# Side-chain swaps in a nanobody against thioredoxin

The target is thioredoxin, a small redox protein that reduces disulfide bonds in other proteins.

Target sequence: MVEIFGFEGYNCKYCQNAKRLCEARKIPYIYIPVNDGVDENGRPVKIDSIIADIQDRAGVEVIATMPQIFYDGDYIGGFDEFRSFVVKNKING

The binder is a 122-residue nanobody, starting from this sequence: QVQLVETGGGLVQAGGSLRLSCAASGNIFSIELMGWYRQAPGKQRELVAAIYSDGETAYADSVQGRFTISRDNAKNAVYLQMNSLTPEDTAVYFCNAYARGSGPSGTREFYWGQGTQVTVSS

Predicted structure:
Amino acid sequence: MVEIFGFEGYNCKYCQNAKRLCEARKIPYIYIPVNDGVDENGRPVKIDSIIADIQDRAGVEVIATMPQIFYDGDYIGGFDEFRSFVVKNKING
Amino acid sequence: QVQLVETGGGLVQAGGSLRLSCAASGNIFSIELMGWYRQAPGKQRELVAAIYSDGETAYADSVQGRFTISRDNAKNAVYLQMNSLTPEDTAVYFCNAYARGSGPSGTREFYWGQGTQVTVSS
């Protein structure tokens, strides 16, 4: 089971790529938006409780990019780390 | 403020069944996603099953075909029917909700229950 934390209502190509990779390989996943809309400048309004949950689970102080991806509870990282993980470990649904 | 309360945990023999329940209460406008996580001693918390407001579900491979998630939108409740239990299913099970509090402009938040223990003996 994959958890994909990413933006909603905002152009995030790597967020969409992560979903597409799961769909193509039939990997079960959920997508959790980390923002509650966008502000007047089109910037995502981050949800502090979700950002804090990611930081705690991943053991990081700063989340610089989206998406943030977990597999079976383990922190994988962003899309590049997730794609490499899926290919290297031959993950399929 | 939204509160989640789990019930239905306990001790069961291998091959047995349990049904977990979780009810959300408080100022709730909508609950977009509900789920069950579990954490065994010394392991990371893992997502077991999730259900969207439209009824779409996702399951971990380790429970597919044995566990069934369902929700009652009128009661803001989620259930986990756990069949064919094995000792590897022993964990604290947590209810989780991605929900919007009071009103359509209320903030979306990630809510957690306190957990309920499930112990499967051989």
């Amino acid at each position: 089971m994959v958890e994909i934390f990413g933006f909603e209502g905002y152009n995030c190509k790597y967020c969409q790529n992560a979903k597409r990779l799961c769909e193509a390989r039939k990997i079960p996943y959920i997508y959790i938006p980390v923002n509650d809309g966008v502000d007047e400048n089109g910037r995502p309004v981050k949800i502090d409780s979700i950002i804090a949950d990611i930081q705690d689970r991943a053991g990081v102080e700063v989340i610089a990019t989206m998406p943030q991806i977990f597999y079976d509870g383990d922190y994988i990282g962003g899309f590049d780390e997730f794609r490499s993980f899926v290919v290297k470990n031959k993950i399929n649904g | 403020q939204v509160q989640l309360v789990e019930t239905g945990g306990g001790l069961v023999q291998a091959g047995g069944s349990l049904r977990l329940s979780c009810a959300a209460s408080g100022n709730i406008f909508s609950i977009e996603l509900m789920g069950w996580y579990r954490q065994a001693p010394g392991k990371q918390r893992e997502l077991v099953a999730a259900i969207y407001s439209d009824g779409e579900t996702a399951y971990a491979d380790s429970v597919q075909g044995r566990f069934t998630i369902s929700r009652d939108n009128a009661k803001n409740a989620v259930y986990l029917q756990m069949n064919s239990l094995t000792p590897e299913d022993t964990a604290v099970y947590f209810c989780n909700a991605y929900a919007r509090g009071s009103g359509p402009s209320g903030t979306r938040e990630f809510y957690w229950g306190q957990g309920t223990q499930v112990t499967v003996s051989s």

Residues are numbered sequentially along each chain, with no antibody numbering scheme. The site on the target centres on a strand running from Y29 to P33. On one side lie M1, P28 and the acidic E3, and on the other lie D36 and a helix bearing S49 and I50. The nanobody covers this surface with its CDR loops and part of its framework.

Nothing here has been measured: every structure and every effect on binding is a computed prediction. Each mutant carries one swap made on the running best, which at first is the starting design.

(1) Flag on P104A: possibly no effect on predicted affinity. Binder position 104 lies in CDR3, and neither proline nor alanine keeps a lasting contact with the target. Removing the proline ring frees the backbone, but the loop apparently does not rely on that stiffness. The swap is not kept.

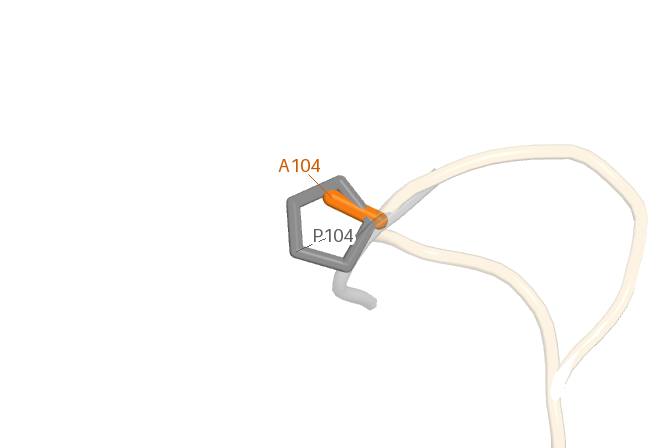
Close-up of P104A, with the old side chain gray and the new one orange; target residues, blue in these views, are too distant to appear here. The close-ups each come from a single predicted structure, whose polar contacts are dashed; the text counts only contacts that most of the models share.

(2) Variant Y59W behaves in the prediction as a severely compromised binder. The binder's Y59, in CDR2, only grazes target M1 and P28, yet with tryptophan the nanobody can no longer be placed reliably on the target. Such light contacts do not explain so large a loss, though the bigger ring may simply lack room. Y59 stays.

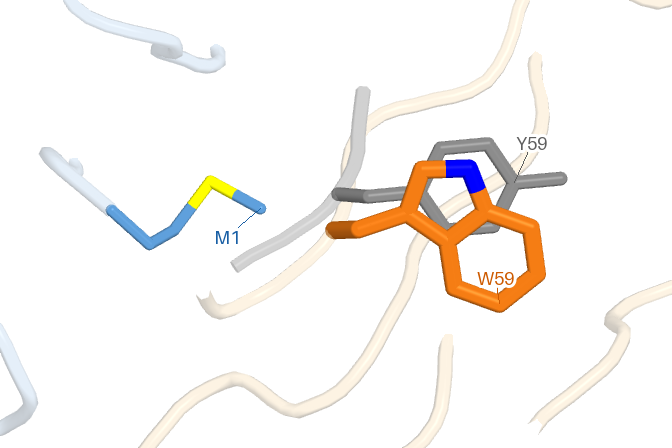
The Y59W swap beside target M1.

(3) The Y98H mutant is expected to bind the target about as well as the running best does. In CDR3, Y98 rests against target P33 and I50 and hydrogen-bonds to the backbone of P33. Histidine keeps the packing and loses the hydrogen bond, while binder F110 gains packing and a backbone hydrogen bond with target S49. A smaller aromatic ring seems an adequate stand-in, but it offers no advantage, so Y98 remains.

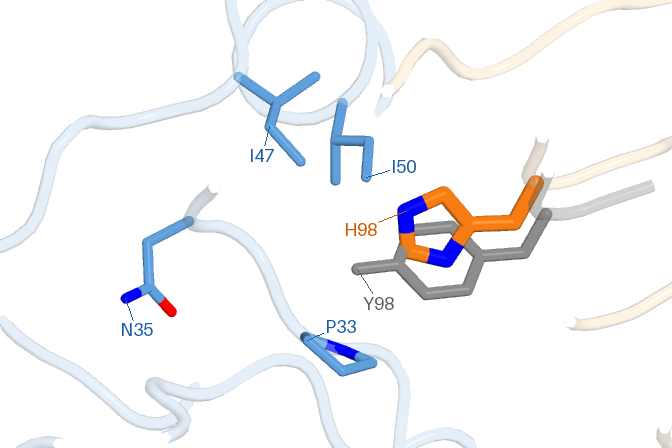
The Y98H swap with target P33, N35, I47 and I50.

(4) E109H in the binder: predicted to be on par with the running best. This CDR3 glutamate hydrogen-bonds to target S49, whereas histidine only brushes I47 and S49. Nearby, binder F110 picks up a backbone hydrogen bond to S49, and binder R108 loses its salt bridge with target E8. The gains and losses may cancel, or these polar links may each count for little. The running best is unchanged.

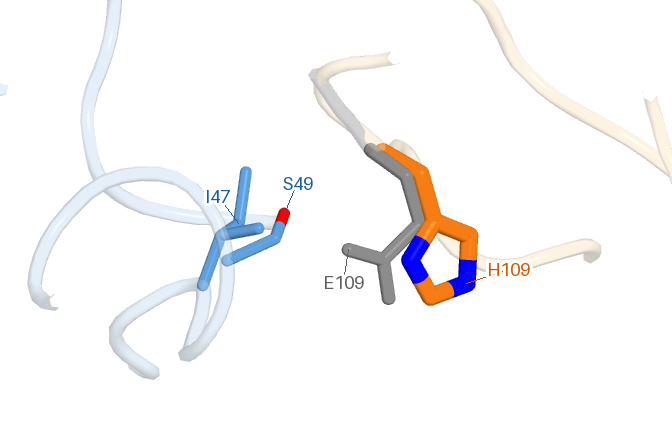
The E109H swap near target I47 and S49.

(5) Y52V is worth a look, because it greatly impairs predicted binding to the target. The CDR2 tyrosine hydrogen-bonds to the backbone of target Y31, in the central strand. With valine, no dependable bound arrangement emerges. Valine is short, branched and has no hydroxyl, so this swap alone cannot tell us whether the ring or the hydrogen bond is the greater loss. Y52 stays.

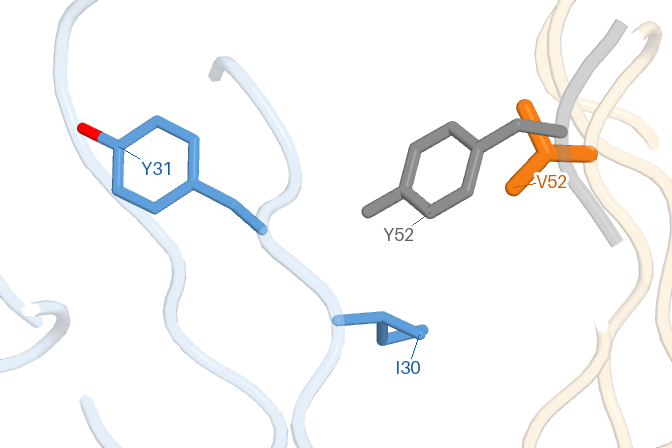
The Y52V swap beside target I30 and Y31.

(6) Flag on L33P: a large predicted loss of affinity. The binder's L33, in CDR1, lies against target I30, and the proline mutant finds no convincing position on the target. Proline restricts the backbone and lacks an amide hydrogen, so the damage may come from distorting the nanobody as well as from removing a hydrophobic contact. The swap is dropped.

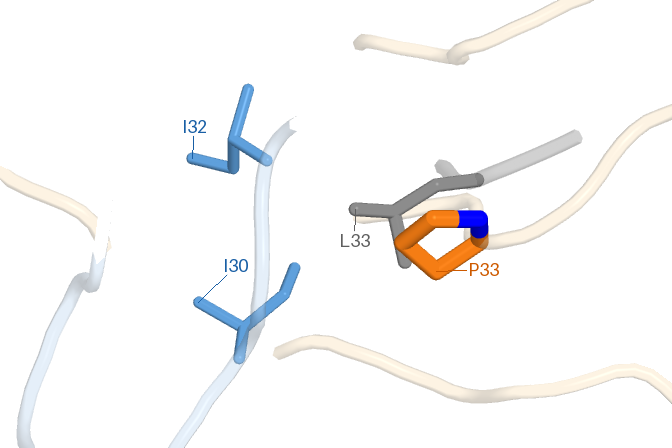
The L33P swap with target I30 and I32.

(7) Variant Y98K is modelled as a badly weakened binder. Tyrosine sits against target P33 and I50, but with lysine the complex is too uncertain for contacts to be read. Since histidine is tolerated here, a reasonable inference is that this nonpolar patch accepts a flat ring much more readily than a flexible, charged chain. Y98 is retained.

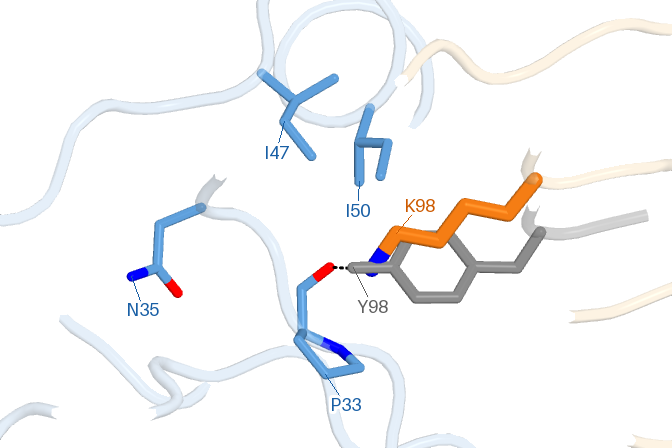
The Y98K swap among target P33, N35, I47 and I50.

(8) The A58V mutant is predicted to bind the target more avidly than the running best. Alanine at this CDR2 position reaches only target M1. Valine holds that contact and extends to P28, Y29 and I30. Its added methyl groups appear to fill a shallow hydrophobic space at the start of the central strand, and its branched shape has little flexibility to lose on binding. A58V is carried forward.

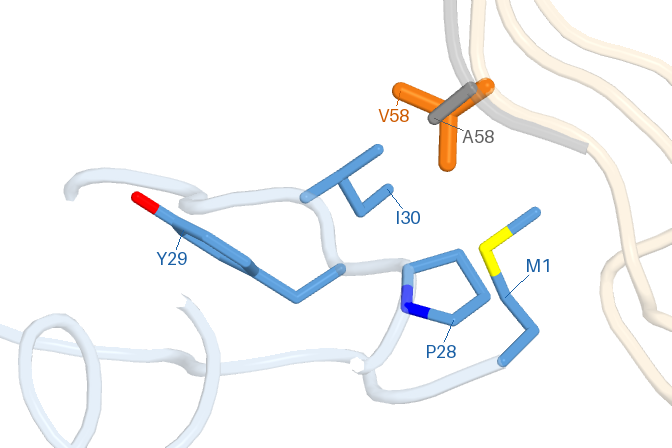
The A58V swap with target M1, P28, Y29 and I30.

(9) V58Y in the binder: expected to be a far poorer binder than the running best. Where valine nestles among target M1, P28, Y29 and I30, tyrosine leaves the nanobody without a trustworthy docking position. A space that rewards a small increase in size probably cannot take a whole aromatic ring. V58 stays.

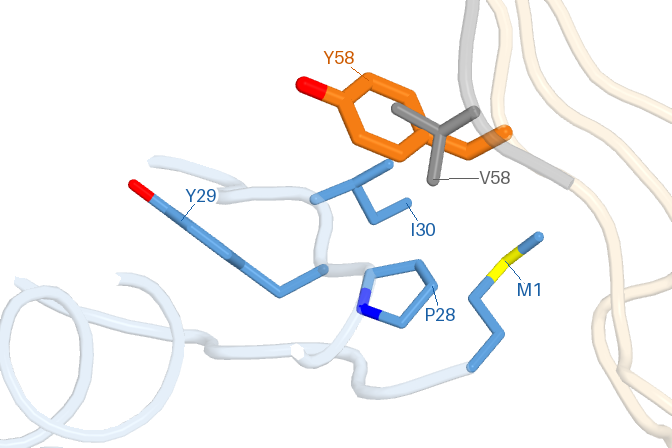
The V58Y swap beside target M1, P28, Y29 and I30.

(10) Y52W is worth a look, because it hardly moves predicted binding. Tryptophan gives up the hydrogen bond to the target's Y31 backbone and leans on I30 instead. Elsewhere, binder V58 loses touch with target P28 and Y29, binder Y98 reaches target I47, and binder F110 adds a backbone hydrogen bond to target S49. Set beside Y52V, this suggests that a large aromatic side chain matters more at 52 than the hydrogen bond does. The swap is not kept.

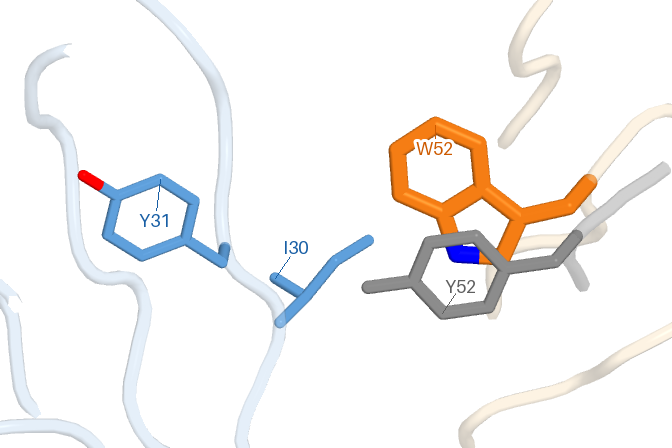
The Y52W swap next to target I30 and Y31.

(11) Flag on Y98K, now made on the design carrying A58V: a steep drop in predicted affinity. Tyrosine's hold on target P33 and I50 again gives way to a complex with no reliable arrangement. The better packing at binder position 58 apparently cannot make up for a lysine in this part of CDR3. The running best stands.

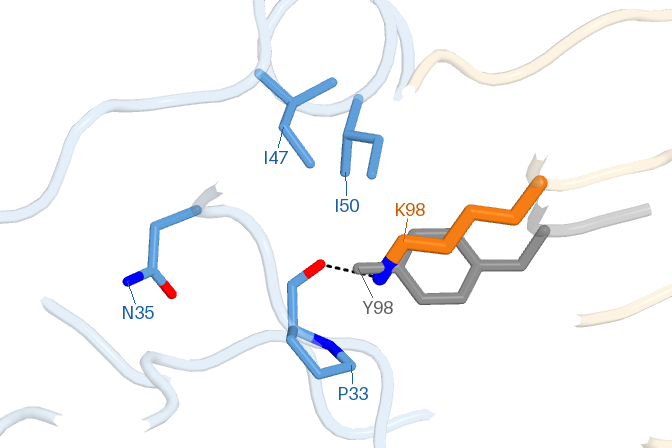
The Y98K swap shown with target P33, N35, I47 and I50.

(12) Variant R108H behaves in the prediction as an improved binder. In the running best, this CDR3 arginine forms a salt bridge with target E8 and lies against D36. Histidine forgoes the salt bridge, stays against D36, and engages it through both side-chain and backbone hydrogen bonds. Binder F110 also gains a backbone hydrogen bond to target S49, while binder Y98 loses its bond to the target's P33 backbone. A compact ring anchored on D36 may be worth more than a charge pair at the end of a mobile chain. The running best becomes A58V+R108H.

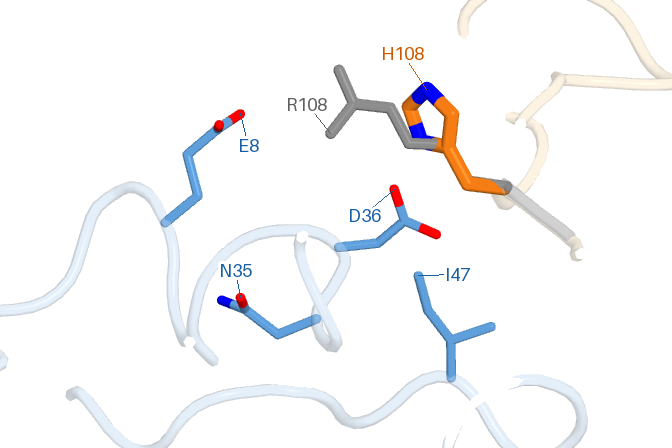
The R108H swap with target E8, N35, D36 and I47.

(13) The F110M mutant is expected to bind the target more tightly than the running best. Phenylalanine at this CDR3 position touches target F5, I32, I50 and D53 and makes a backbone hydrogen bond to S49. Methionine keeps only I32 and I50, but binder Y98 now reaches target I32 and recovers its hydrogen bond to the P33 backbone. The slimmer, more pliable side chain may let that tyrosine settle better, which is a reason to judge a swap by its neighbours too. The running best becomes A58V+R108H+F110M.

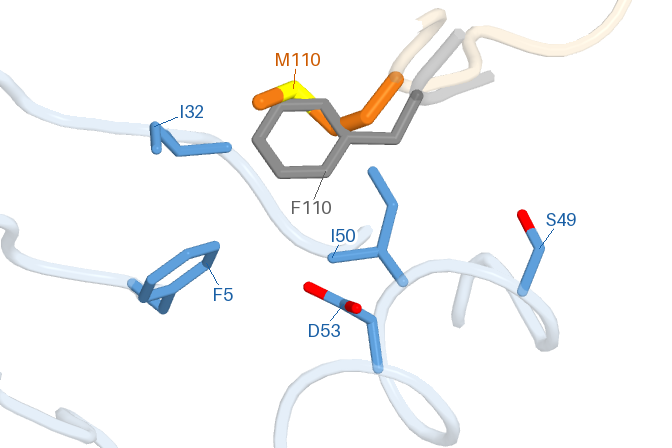
The F110M swap among target F5, I32, S49, I50 and D53.

(14) Y98M in the binder: predicted to be a much poorer binder than the running best. Tyrosine spans target I32, P33 and I50 and bonds to the P33 backbone, whereas methionine merely rests on P33. Binder M110 also slips off target I32. A new backbone hydrogen bond from M110 to target S49 does not compensate, nor does the separation of the like charges on binder R45 and target R57. Hydrophobicity alone seems insufficient at 98, where only the aromatic residues have fared well. Y98 stays.

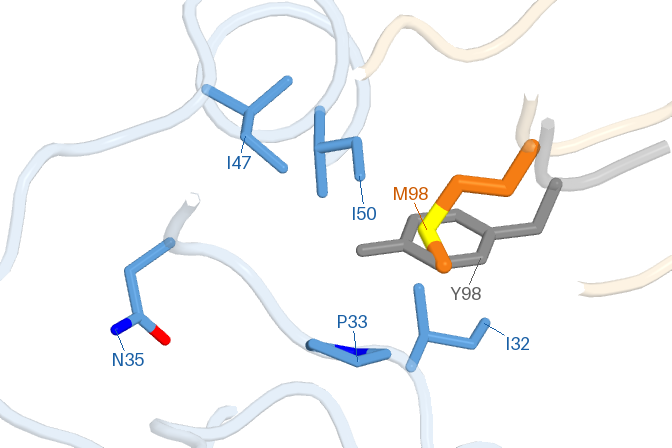
The Y98M swap with target I32, P33, N35, I47 and I50.

(15) T107S is worth a look, because it leaves predicted binding about where it is. The CDR3 threonine only skims target D36, and serine forms a hydrogen bond with it. Meanwhile binder E109 loses its hydrogen bond to target S49, and binder R45 is no longer close to target R57. Trading one polar link for another appears to bring no net benefit, and T107 remains.

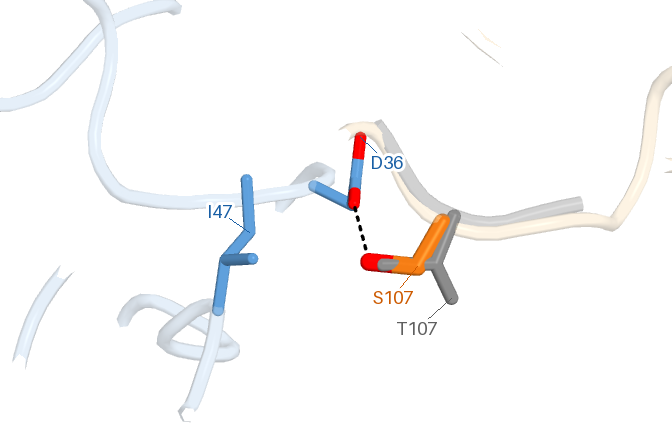
The T107S swap near target D36 and I47.

(16) Flag on V58Y, this time with R108H+F110M in place: a large predicted loss of affinity. The contacts can now be read, and they show tyrosine lying against target M1, P28 and Y29 but missing I30, which valine reaches. The ring may be too bulky to seat against the strand, although the missing contact alone hardly accounts for the size of the drop. V58 is retained.

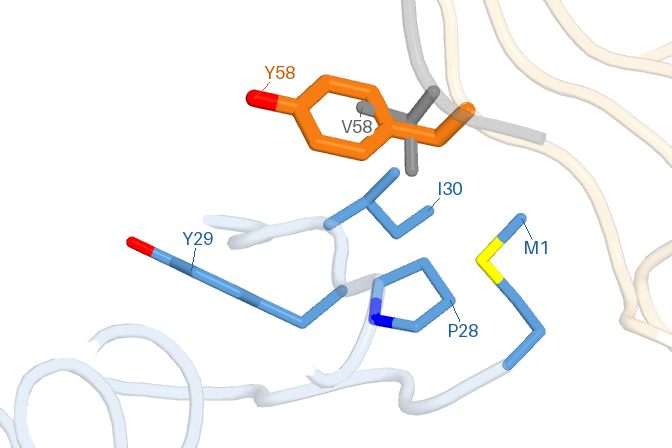
The V58Y swap shown with target M1, P28, Y29 and I30.

(17) Variant L33I is modelled as a binder roughly equivalent to the running best. Leucine presses against target I30, while isoleucine makes only glancing contact with Y31. That packing therefore seems dispensable, which supports the idea that proline does its harm at this position through the backbone. The swap is not kept.

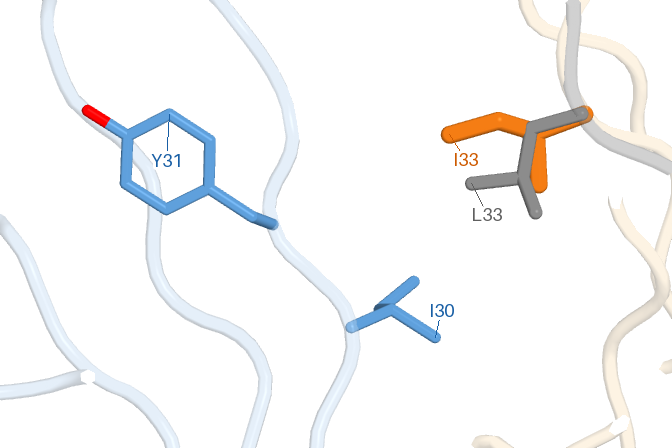
The L33I swap beside target I30 and Y31.

(18) The V58L mutant is predicted to bind the target less avidly than the running best. Like tyrosine, leucine keeps target M1, P28 and Y29 and loses I30, though the penalty is milder. Binder Y98 also loses its hydrogen bond to the target's P33 backbone. Leucine is longer than valine and branches farther from the backbone, so shape seems to matter here beyond simple hydrophobicity. V58 stays.

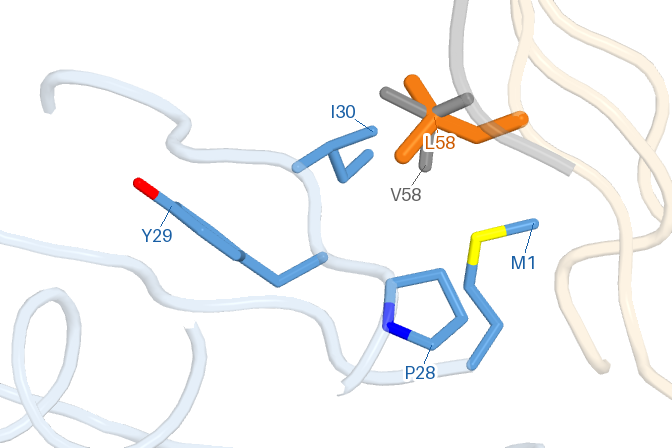
The V58L swap with target M1, P28, Y29 and I30.

The best design overall is A58V+R108H+F110M. It is predicted to bind far better than the starting nanobody, and its interface is modelled with confidence.

Final sequence: QVQLVETGGGLVQAGGSLRLSCAASGNIFSIELMGWYRQAPGKQRELVAAIYSDGETVYADSVQGRFTISRDNAKNAVYLQMNSLTPEDTAVYFCNAYARGSGPSGTHEMYWGQGTQVTVSS

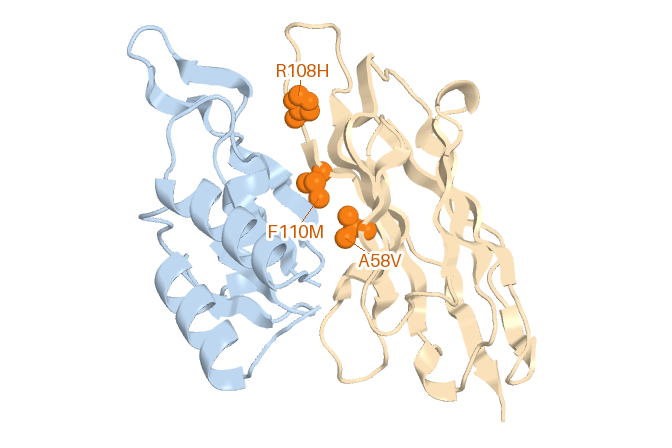
The whole final complex, with the target pale blue, the binder pale orange and the side chains of A58V+R108H+F110M as orange spheres.

Against this target, the predictions favor a binder that fits closely along the central strand. Binder position 58 does best with valine, which reaches target I30 as well as M1, P28 and Y29; alanine appears too small, and leucine and tyrosine too large. Binder positions 52 and 98 call for aromatic rings: tyrosine or tryptophan at 52, beside target I30 and Y31, and tyrosine or histidine at 98, against target P33 and I50. Farther along CDR3, a flexible methionine at 110 is preferred to phenylalanine against target I32 and I50, and a histidine at 108, hydrogen-bonded to target D36, is preferred to arginine. The framework residues Y37 and L47 and the CDR3 residue R100 also contact the target, but their preferences are untested.

The predictions are indifferent to the swaps tried at binder positions 104, 107 and 109, and to isoleucine at 33. They argue against proline at 33, valine at 52, tryptophan at 59, side chains larger than valine at 58, and flexible chains such as lysine or methionine in place of the ring at 98.